Minibinder recognition of the chaperone modulator CbpM

The target is CbpM, a chaperone modulator from Pseudoalteromonas, and the sequence used may be one domain of it. The site of interest lies in its C-terminal half, where a short loop joins two helical segments. The binder is a helical protein of 90 residues.

Target sequence: MQIIVTQKEDLLTSTELCLSSDINEAILYELVEHSIAVPIEGKHVAEWKFTVSAVTLVKKAARIQHDFSLDWSAIALILQLLNERDELILENEMLKRHLSRFNHLE

Starting binder: SSSSEEKKELLREIAEVAKDPSLTDAAAAVVILVGVGENGKPTEKVFKFLEKAGYDVEEIKELLKSLSSLEVARIMLEELKEELKAREKQ

A model of the two together, with the target as the first chain:
Amino acid sequence: MQIIVTQKEDLLTSTELCLSSDINEAILYELVEHSIAVPIEGKHVAEWKFTVSAVTLVKKAARIQHDFSLDWSAIALILQLLNERDELILENEMLKRHLSRFNHLE
Amino acid sequence: SSSSEEKKELLREIAEVAKDPSLTDAAAAVVILVGVGENGKPTEKVFKFLEKAGYDVEEIKELLKSLSSLEVARIMLEELKEELKAREKQ
Repeated sequence: MQIIVTQKEDLLTSTELCLSSDINEAILYELVEHSIAVPIEGKHVAEWKFTVSAVTLVKKAARIQHDFSLDWSAIALILQLLNERDELILENEMLKRHLSRFNHLE
Repeated sequence: SSSSEEKKELLREIAEVAKDPSLTDAAAAVVILVGVGENGKPTEKVFKFLEKAGYDVEEIKELLKSLSSLEVARIMLEELKEELKAREKQ
């Protein structure tokens, strides 16, 4: 019988995410309620698990809240919009690097 | 009360315009102004973001002399809607 071992990325508990992001549990509840932090498993805060990428998003949300004093619904939309913009910028930068190589061969 | 409902409606309308990726930065700037709302003046960080998003900060400051941040955000949203319409004709 062959057992296939699937490697997963390290997952963070709610406590680990709060410690890593320098937030408290009350803020974590707000972030989950507004879908800024999305647990990949668990029904309750004690069971929630997050990917490591959630740390970056949570820190960004906290910084925006601190800098602009916005409510969480506005922060959620800003984060969505900025993420989509950043993906487009990365694609454009890769295209510019490819075009620059062609211009070098004049 | 009415301010809270206007804020929610603005956020919904902005999300629809922002489905066009080319308008993402401009839409984010409008969201920031909605989030500032009636409770305070936009900070220097807000104005820097508006400038990076392509807005004429001096024009916005002039509007804010007689209008609230929510009223200015409505004006900016209506301009984004017109821009979206223009792009659909291409």

All structures and binding effects here are model predictions, and experiments might show something different. Each variant is made from the baseline, meaning the best design so far, and is compared with it. The starting binder is the first baseline.

1. K45N replaces a lysine in the binder's third helix. The starting binder cannot be placed on the target with confidence, so Lys45 has no assignable partner. The prediction is essentially unchanged, and the baseline stays. Placement is just as uncertain with the shorter, neutral asparagine.

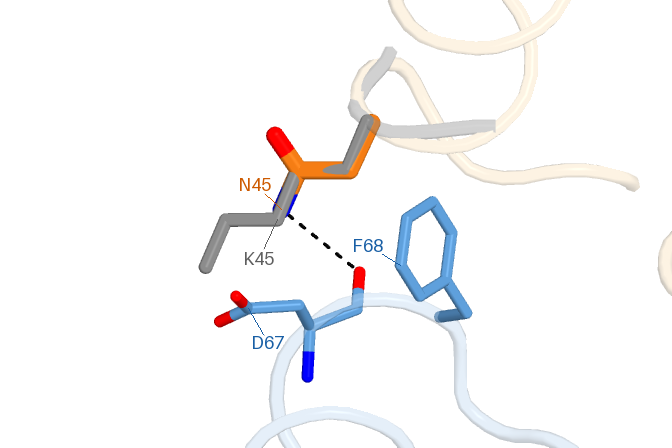
K45N near target Asp67 and Phe68, with the old binder laid onto the new pose and, as in all close-ups, the old side chain gray, the new one orange and target residues blue. In every panel, a dashed line is a polar contact in that particular model; the discussion ignores those that don't recur across predictions.

2. L50Q makes a third-helix leucine polar, and E83K reverses a charge in the fifth helix. Neither original residue has a known target contact. The variant comes out behind in the prediction and is dropped. It also lacks a reliable binding position, so contacts cannot explain the loss.

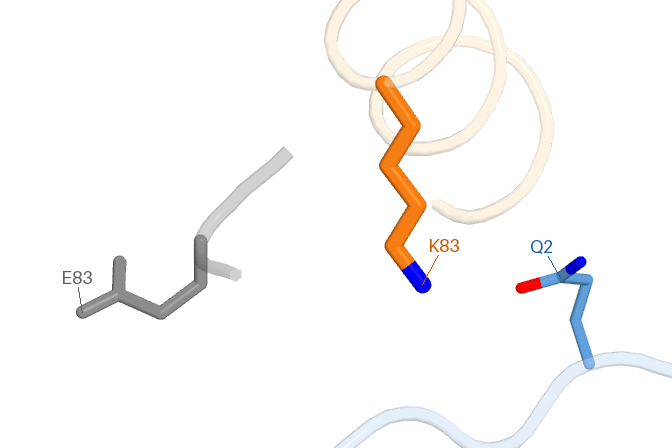
E83K near target Gln2, with the old binder laid onto the new pose.

3. K7L removes a charge from the first helix, while F47Y adds a hydroxyl to a ring in the third. What Lys7 and Phe47 touch is unresolved. The modelled interaction gets weaker, and the starting binder is kept. With docking still uncertain, neither replacement can be singled out.

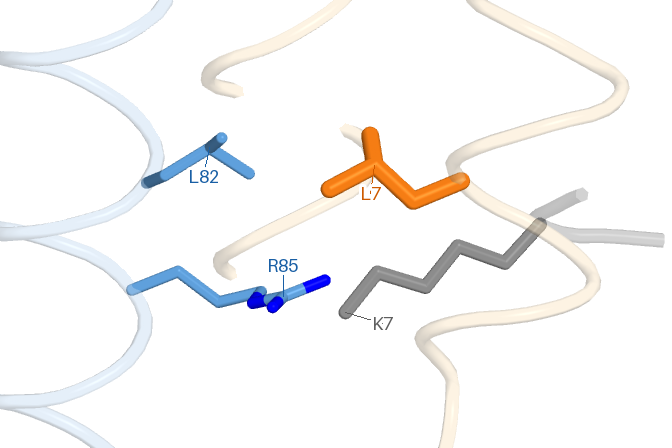
K7L near target Leu82 and Arg85, with the old binder laid onto the new pose.

4. A15M in the first helix accompanies D25N and A28Q in the second, enlarging two alanines and neutralizing an aspartate. None of these has an established partner. This is a poorer predicted binder and is set aside. No dependable interface appears to suggest why.

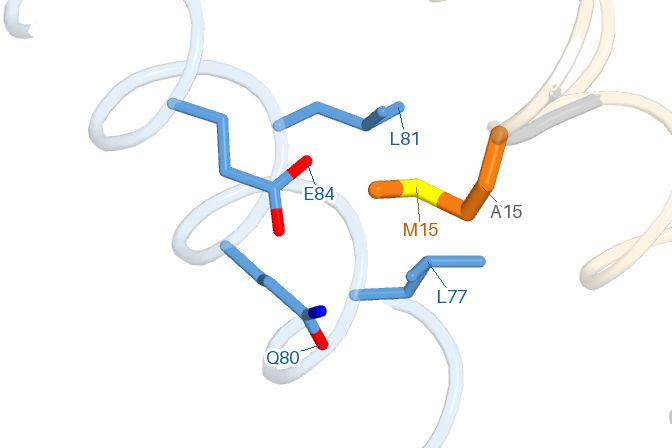
A15M near target Leu77, Gln80, Leu81 and Glu84, with the old binder laid onto the new pose.

5. K45Q and F49L take a charge and an aromatic ring from the third helix, where contacts remain undefined. The prediction puts the pair behind the baseline, which stands. The binder still finds no settled position, leaving the cause open.

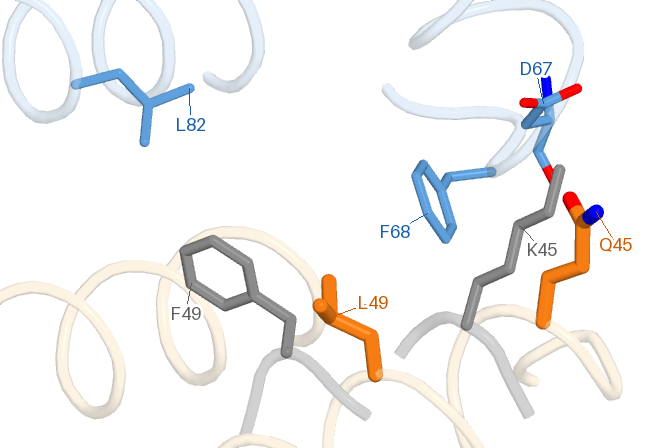
K45Q and F49L with target Asp67, Phe68 and Leu82.

6. I32M exchanges a branched second-helix residue, so far without identifiable contacts, for a longer and more flexible one. The modelled interaction gets much stronger, and this variant becomes the baseline. The binder now docks confidently, with Met32 against target Phe68, Leu70 and Ile78. Methionine can probably bend into this hydrophobic cluster in a way that isoleucine cannot. As the only replacement, it accounts for the gain.

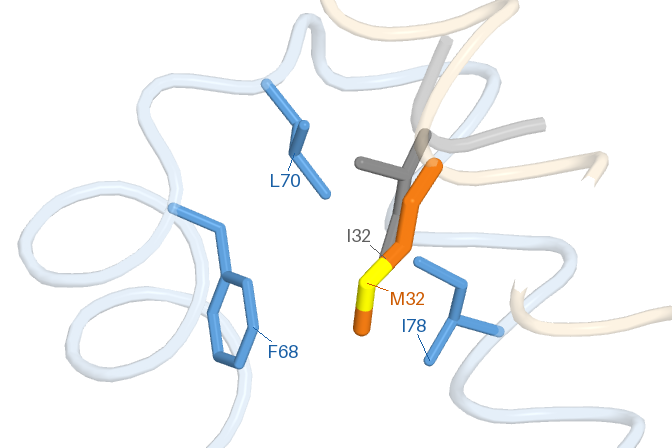
I32M with target Phe68, Leu70 and Ile78.

7. D25I, V46E and K48M alter the second and third helices. Binder Asp25 forms a salt bridge with target Arg85 and lies against Phe102, Val46 rests on target Phe68, and Lys48 has no lasting contact. The variant falls far behind in the prediction and is discarded. Its docking becomes uncertain. Losing an ion pair and putting a carboxylate beside an aromatic ring are both plausible causes, but they cannot be separated here.

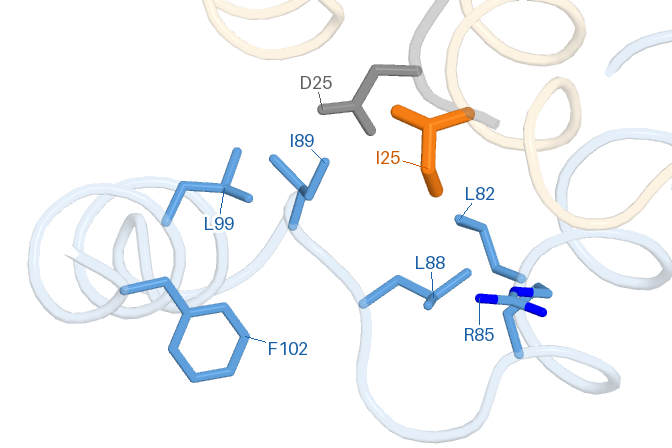
D25I with target Leu82, Arg85, Leu88, Ile89, Leu99 and Phe102.

8. P21F, G35H and V46G change three interface residues. Binder Pro21 touches target Leu88, Gly35 makes a backbone-to-backbone hydrogen bond with target Asp71, and Val46 contacts target Phe68. The result is a much poorer predicted binder, so the baseline is retained. A defined binding position is lost. Histidine may obstruct the close approach of the backbones, while glycine at 46 removes a hydrophobic contact and may loosen its helix.

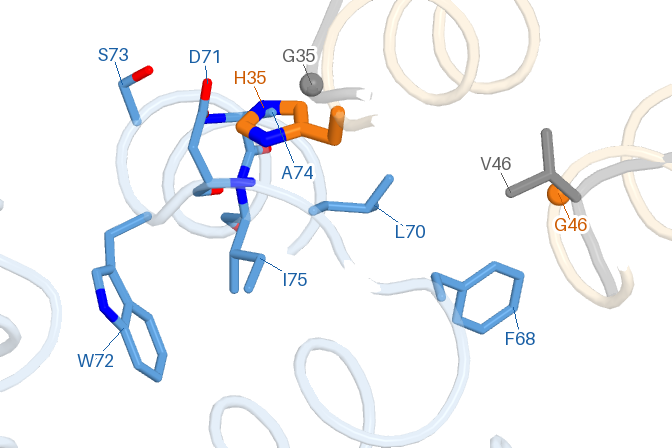
G35H and V46G near target Phe68 and the stretch from Leu70 to Ile75, with the variant laid onto the earlier design's pose.

9. T24I and V31A change the second helix, and S69A the fifth. Binder Thr24 meets target Leu81, Val31 lies against target Ala74, Leu77 and Ile78, and the binder's Ser69 makes no steady contact. The variant comes out ahead in the prediction, and all three replacements are carried forward. Ile24 reaches both Leu81 and Arg85, Ala31 keeps only Ile78, and Ala69 stays off the interface. Binder Leu11, Asp25 and Phe49 gain packing on target Ala74, Arg85 and Leu82, respectively. More nonpolar surface at 24 and less bulk at 31 may let the helices seat better, though neither is tested alone.

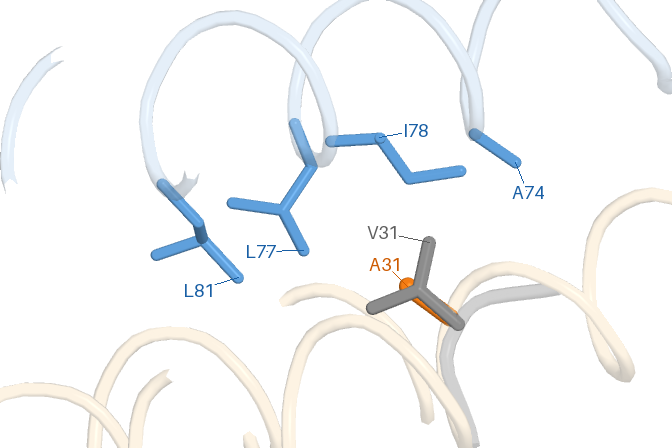
V31A with target Ala74, Leu77, Ile78 and Leu81.

10. G35K puts a long, charged side chain on the binder residue whose backbone bonds to that of target Asp71. The modelled interaction gets far weaker, and glycine is kept. The binder can no longer be placed reliably. Although lysine could in principle pair with aspartate, there is probably no room for it where the two backbones meet. Crowding would also fit the histidine in variant 8.

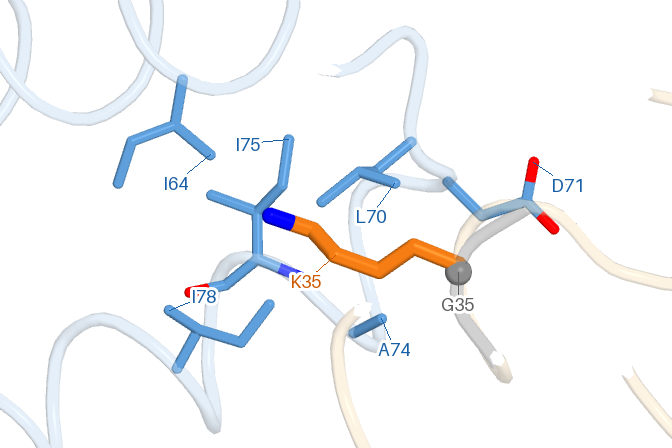
G35K near target Ile64, Leu70, Asp71, Ala74, Ile75 and Ile78, with the variant laid onto the earlier design's pose.

11. I24F, D25N and V46T are combined. In the baseline, Ile24 contacts target Leu81 and Arg85, Asp25 packs and pairs with Arg85, and Val46 sits on target Phe68. The prediction places this variant well behind, and it is not adopted. Phe24 leaves Leu81 for target Glu84, Arg85 and Leu88. Asn25 only grazes Arg85, without a salt bridge, and the more polar Thr46 scarcely reaches Phe68. The loss may be shared among these disturbed contacts.

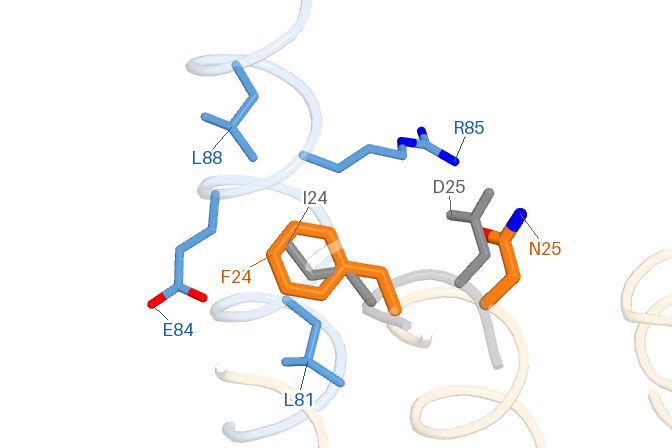
I24F and D25N with target Leu81, Glu84, Arg85 and Leu88.

12. F49L, now on its own, shrinks the third-helix residue that contacts target Leu82. It gives a poorer predicted binder, and phenylalanine stays. Leu49 touches target Phe68 instead, while binder Met32 loses its packing on Phe68 and Asp25 its packing on Arg85. The ring may help hold neighboring side chains in place, which is consistent with variant 5.

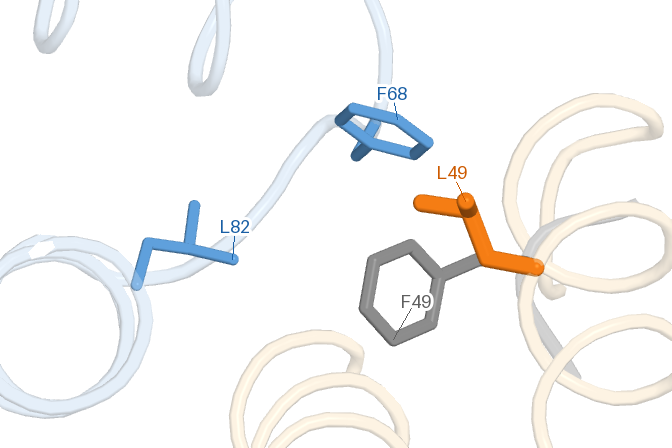
F49L with target Phe68 and Leu82.

13. A18R lengthens a small first-helix residue that rests on target Leu81. The modelled interaction weakens greatly, leaving the baseline in place. Yet Arg18 contacts target Gln80 and Leu81 and forms a salt bridge with Glu84, while binder Phe49 loses target Leu82. The bulky arginine may shift the binder at a cost that an exposed ion pair cannot repay. Added contacts need not mean a better fit.

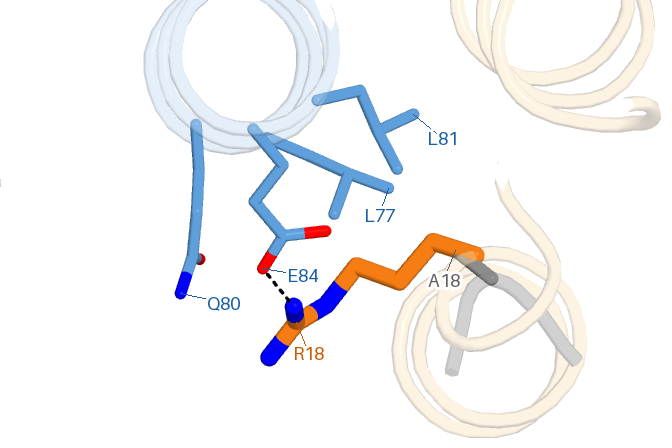
A18R with target Leu77, Gln80, Leu81 and Glu84.

14. A15V, D25T and K45N span three helices. Binder Ala15 just brushes target Leu77, Asp25 packs and pairs with target Arg85, and Lys45 lies along target Asp67 and Phe68, forming a salt bridge with the former. The variant is about level in the prediction, so the baseline is unchanged. Val15 packs against Leu77, Thr25 hydrogen-bonds to Arg85, and Asn45 bonds to the Asp67 backbone while keeping Phe68. Binder Lys7 gains packing on target Asp71, and Leu11 loses target Ala74. Both salt bridges thus appear replaceable here, perhaps because hydrogen bonds and new packing compensate.

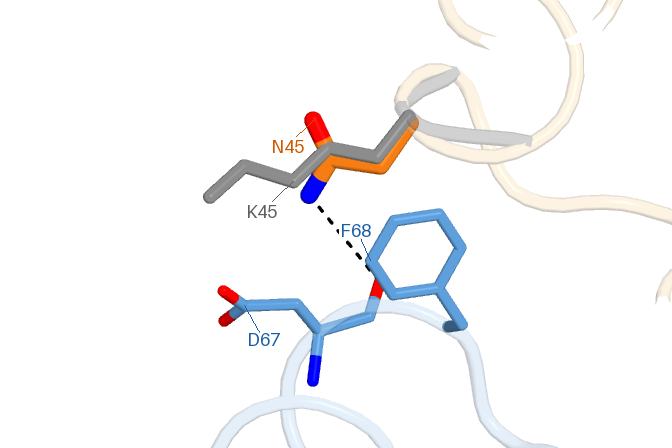
K45N with target Asp67 and Phe68.

15. L11W enlarges a first-helix residue that contacts target Ser73, Ala74 and Leu77, while I24A trims the one against target Leu81 and Arg85. This much poorer predicted binder is dropped. It has no dependable position on the target. Tryptophan may overfill one spot while alanine leaves a gap at the other, and either could be responsible.

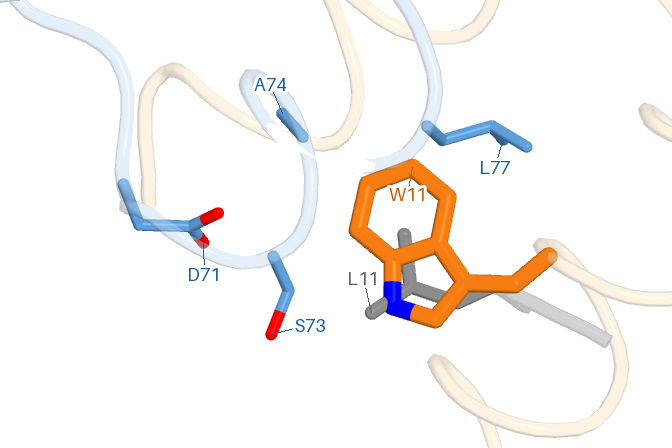
L11W with target Asp71, Ser73, Ala74 and Leu77.

16. S3Y changes a first-helix serine with no persistent contact, and A28I enlarges a second-helix alanine that only skims target Ile78, Leu81 and Leu82. The modelled interaction gets stronger, and both replacements enter the baseline. Ile28 packs against all three hydrophobic residues, whereas Tyr3 merely grazes target Asp71. Binder Asp25, Met32 and Phe49 give up packing on target Arg85, Ile78 and Leu82, respectively. Filling the space at 28 is the likelier source of the gain, although it is not isolated.

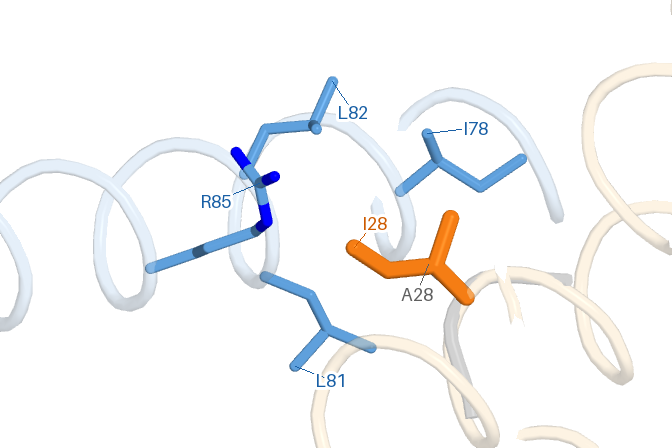
A28I with target Ile78, Leu81, Leu82 and Arg85.

17. K7H and K8A alter the first helix, and G40K a loop. Of these binder residues only Lys7 engages the target steadily, through a salt bridge with Asp71. Predicted binding stays about the same, and the baseline is kept. His7 hydrogen-bonds to Asp71, while Ala8 and Lys40 find no stable partner. A hydrogen bond apparently serves about as well as the ion pair here.

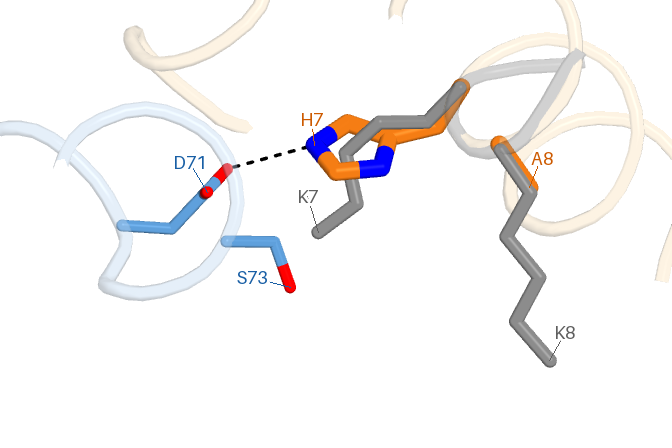
K7H and K8A with target Asp71 and Ser73.

18. S22E adds a negative charge at a second-helix position with no regular target contact. The modelled interaction shows no real change, so serine remains. Glu22 also stays clear of the target, which probably explains the lack of effect.

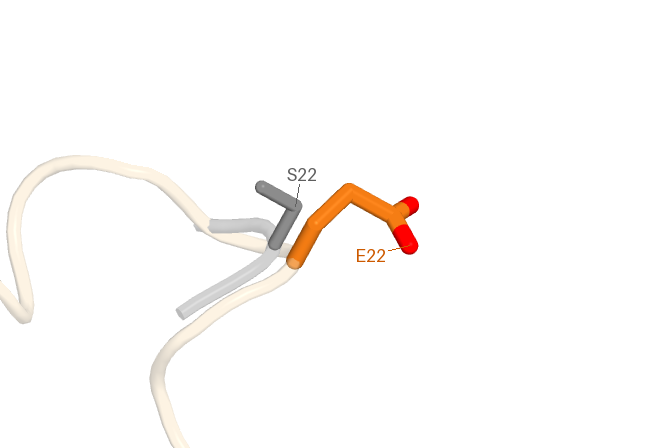
S22E, with no target residue close enough to be drawn.

The best design overall is variant 16, which carries S3Y, T24I, A28I, V31A, I32M and S69A. It has a confidently modelled interface and is a far better predicted binder than the start.

Final binder: SSYSEEKKELLREIAEVAKDPSLIDAAIAVAMLVGVGENGKPTEKVFKFLEKAGYDVEEIKELLKSLSALEVARIMLEELKEELKAREKQ

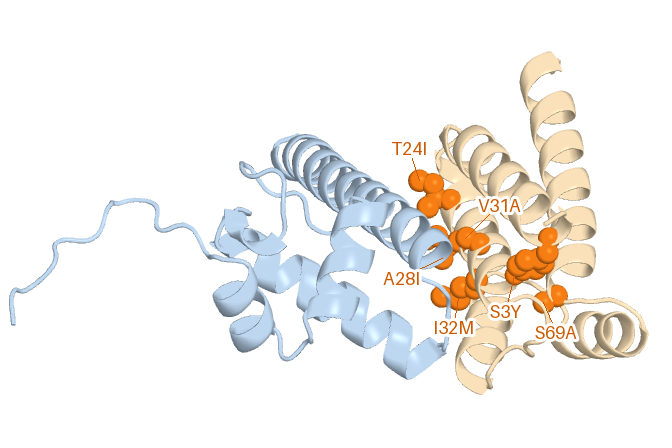
The whole final complex, with the target pale blue, the binder pale orange and the side chains that differ from the start as orange spheres.

The predictions favor a closely fitted hydrophobic face centered on the binder's second helix. The clearest preference is for flexible methionine at 32, against target Phe68 and Leu70. With support only from combined replacements, they also favor branched aliphatic residues at 28, on target Ile78, Leu81 and Leu82, and at 24, on target Leu81, Glu84 and Arg85, along with a small alanine at 31. Binder Leu11, Ile14, Ala18 and Pro21 extend this face along the target helix from Ser73 to Leu88, and Val46 covers target Phe68. Phenylalanine is preferred to leucine at binder position 49, although it makes no steady target contact in the final design.

Around this core, the predictions favor glycine at binder position 35, for its backbone bond to target Asp71, and polar partners for the target's charges: binder Lys7 for Asp71, Asp25 for Arg85 and Lys45 for Asp67. Hydrogen-bonding substitutes are tolerated at those three positions in the combinations tried. The clearest things to avoid are long, charged side chains at binder positions 18 and 35, even where a salt bridge seems available. Less certainly, the predictions disfavor tryptophan at 11, phenylalanine or alanine at 24, and a polar residue or glycine at 46.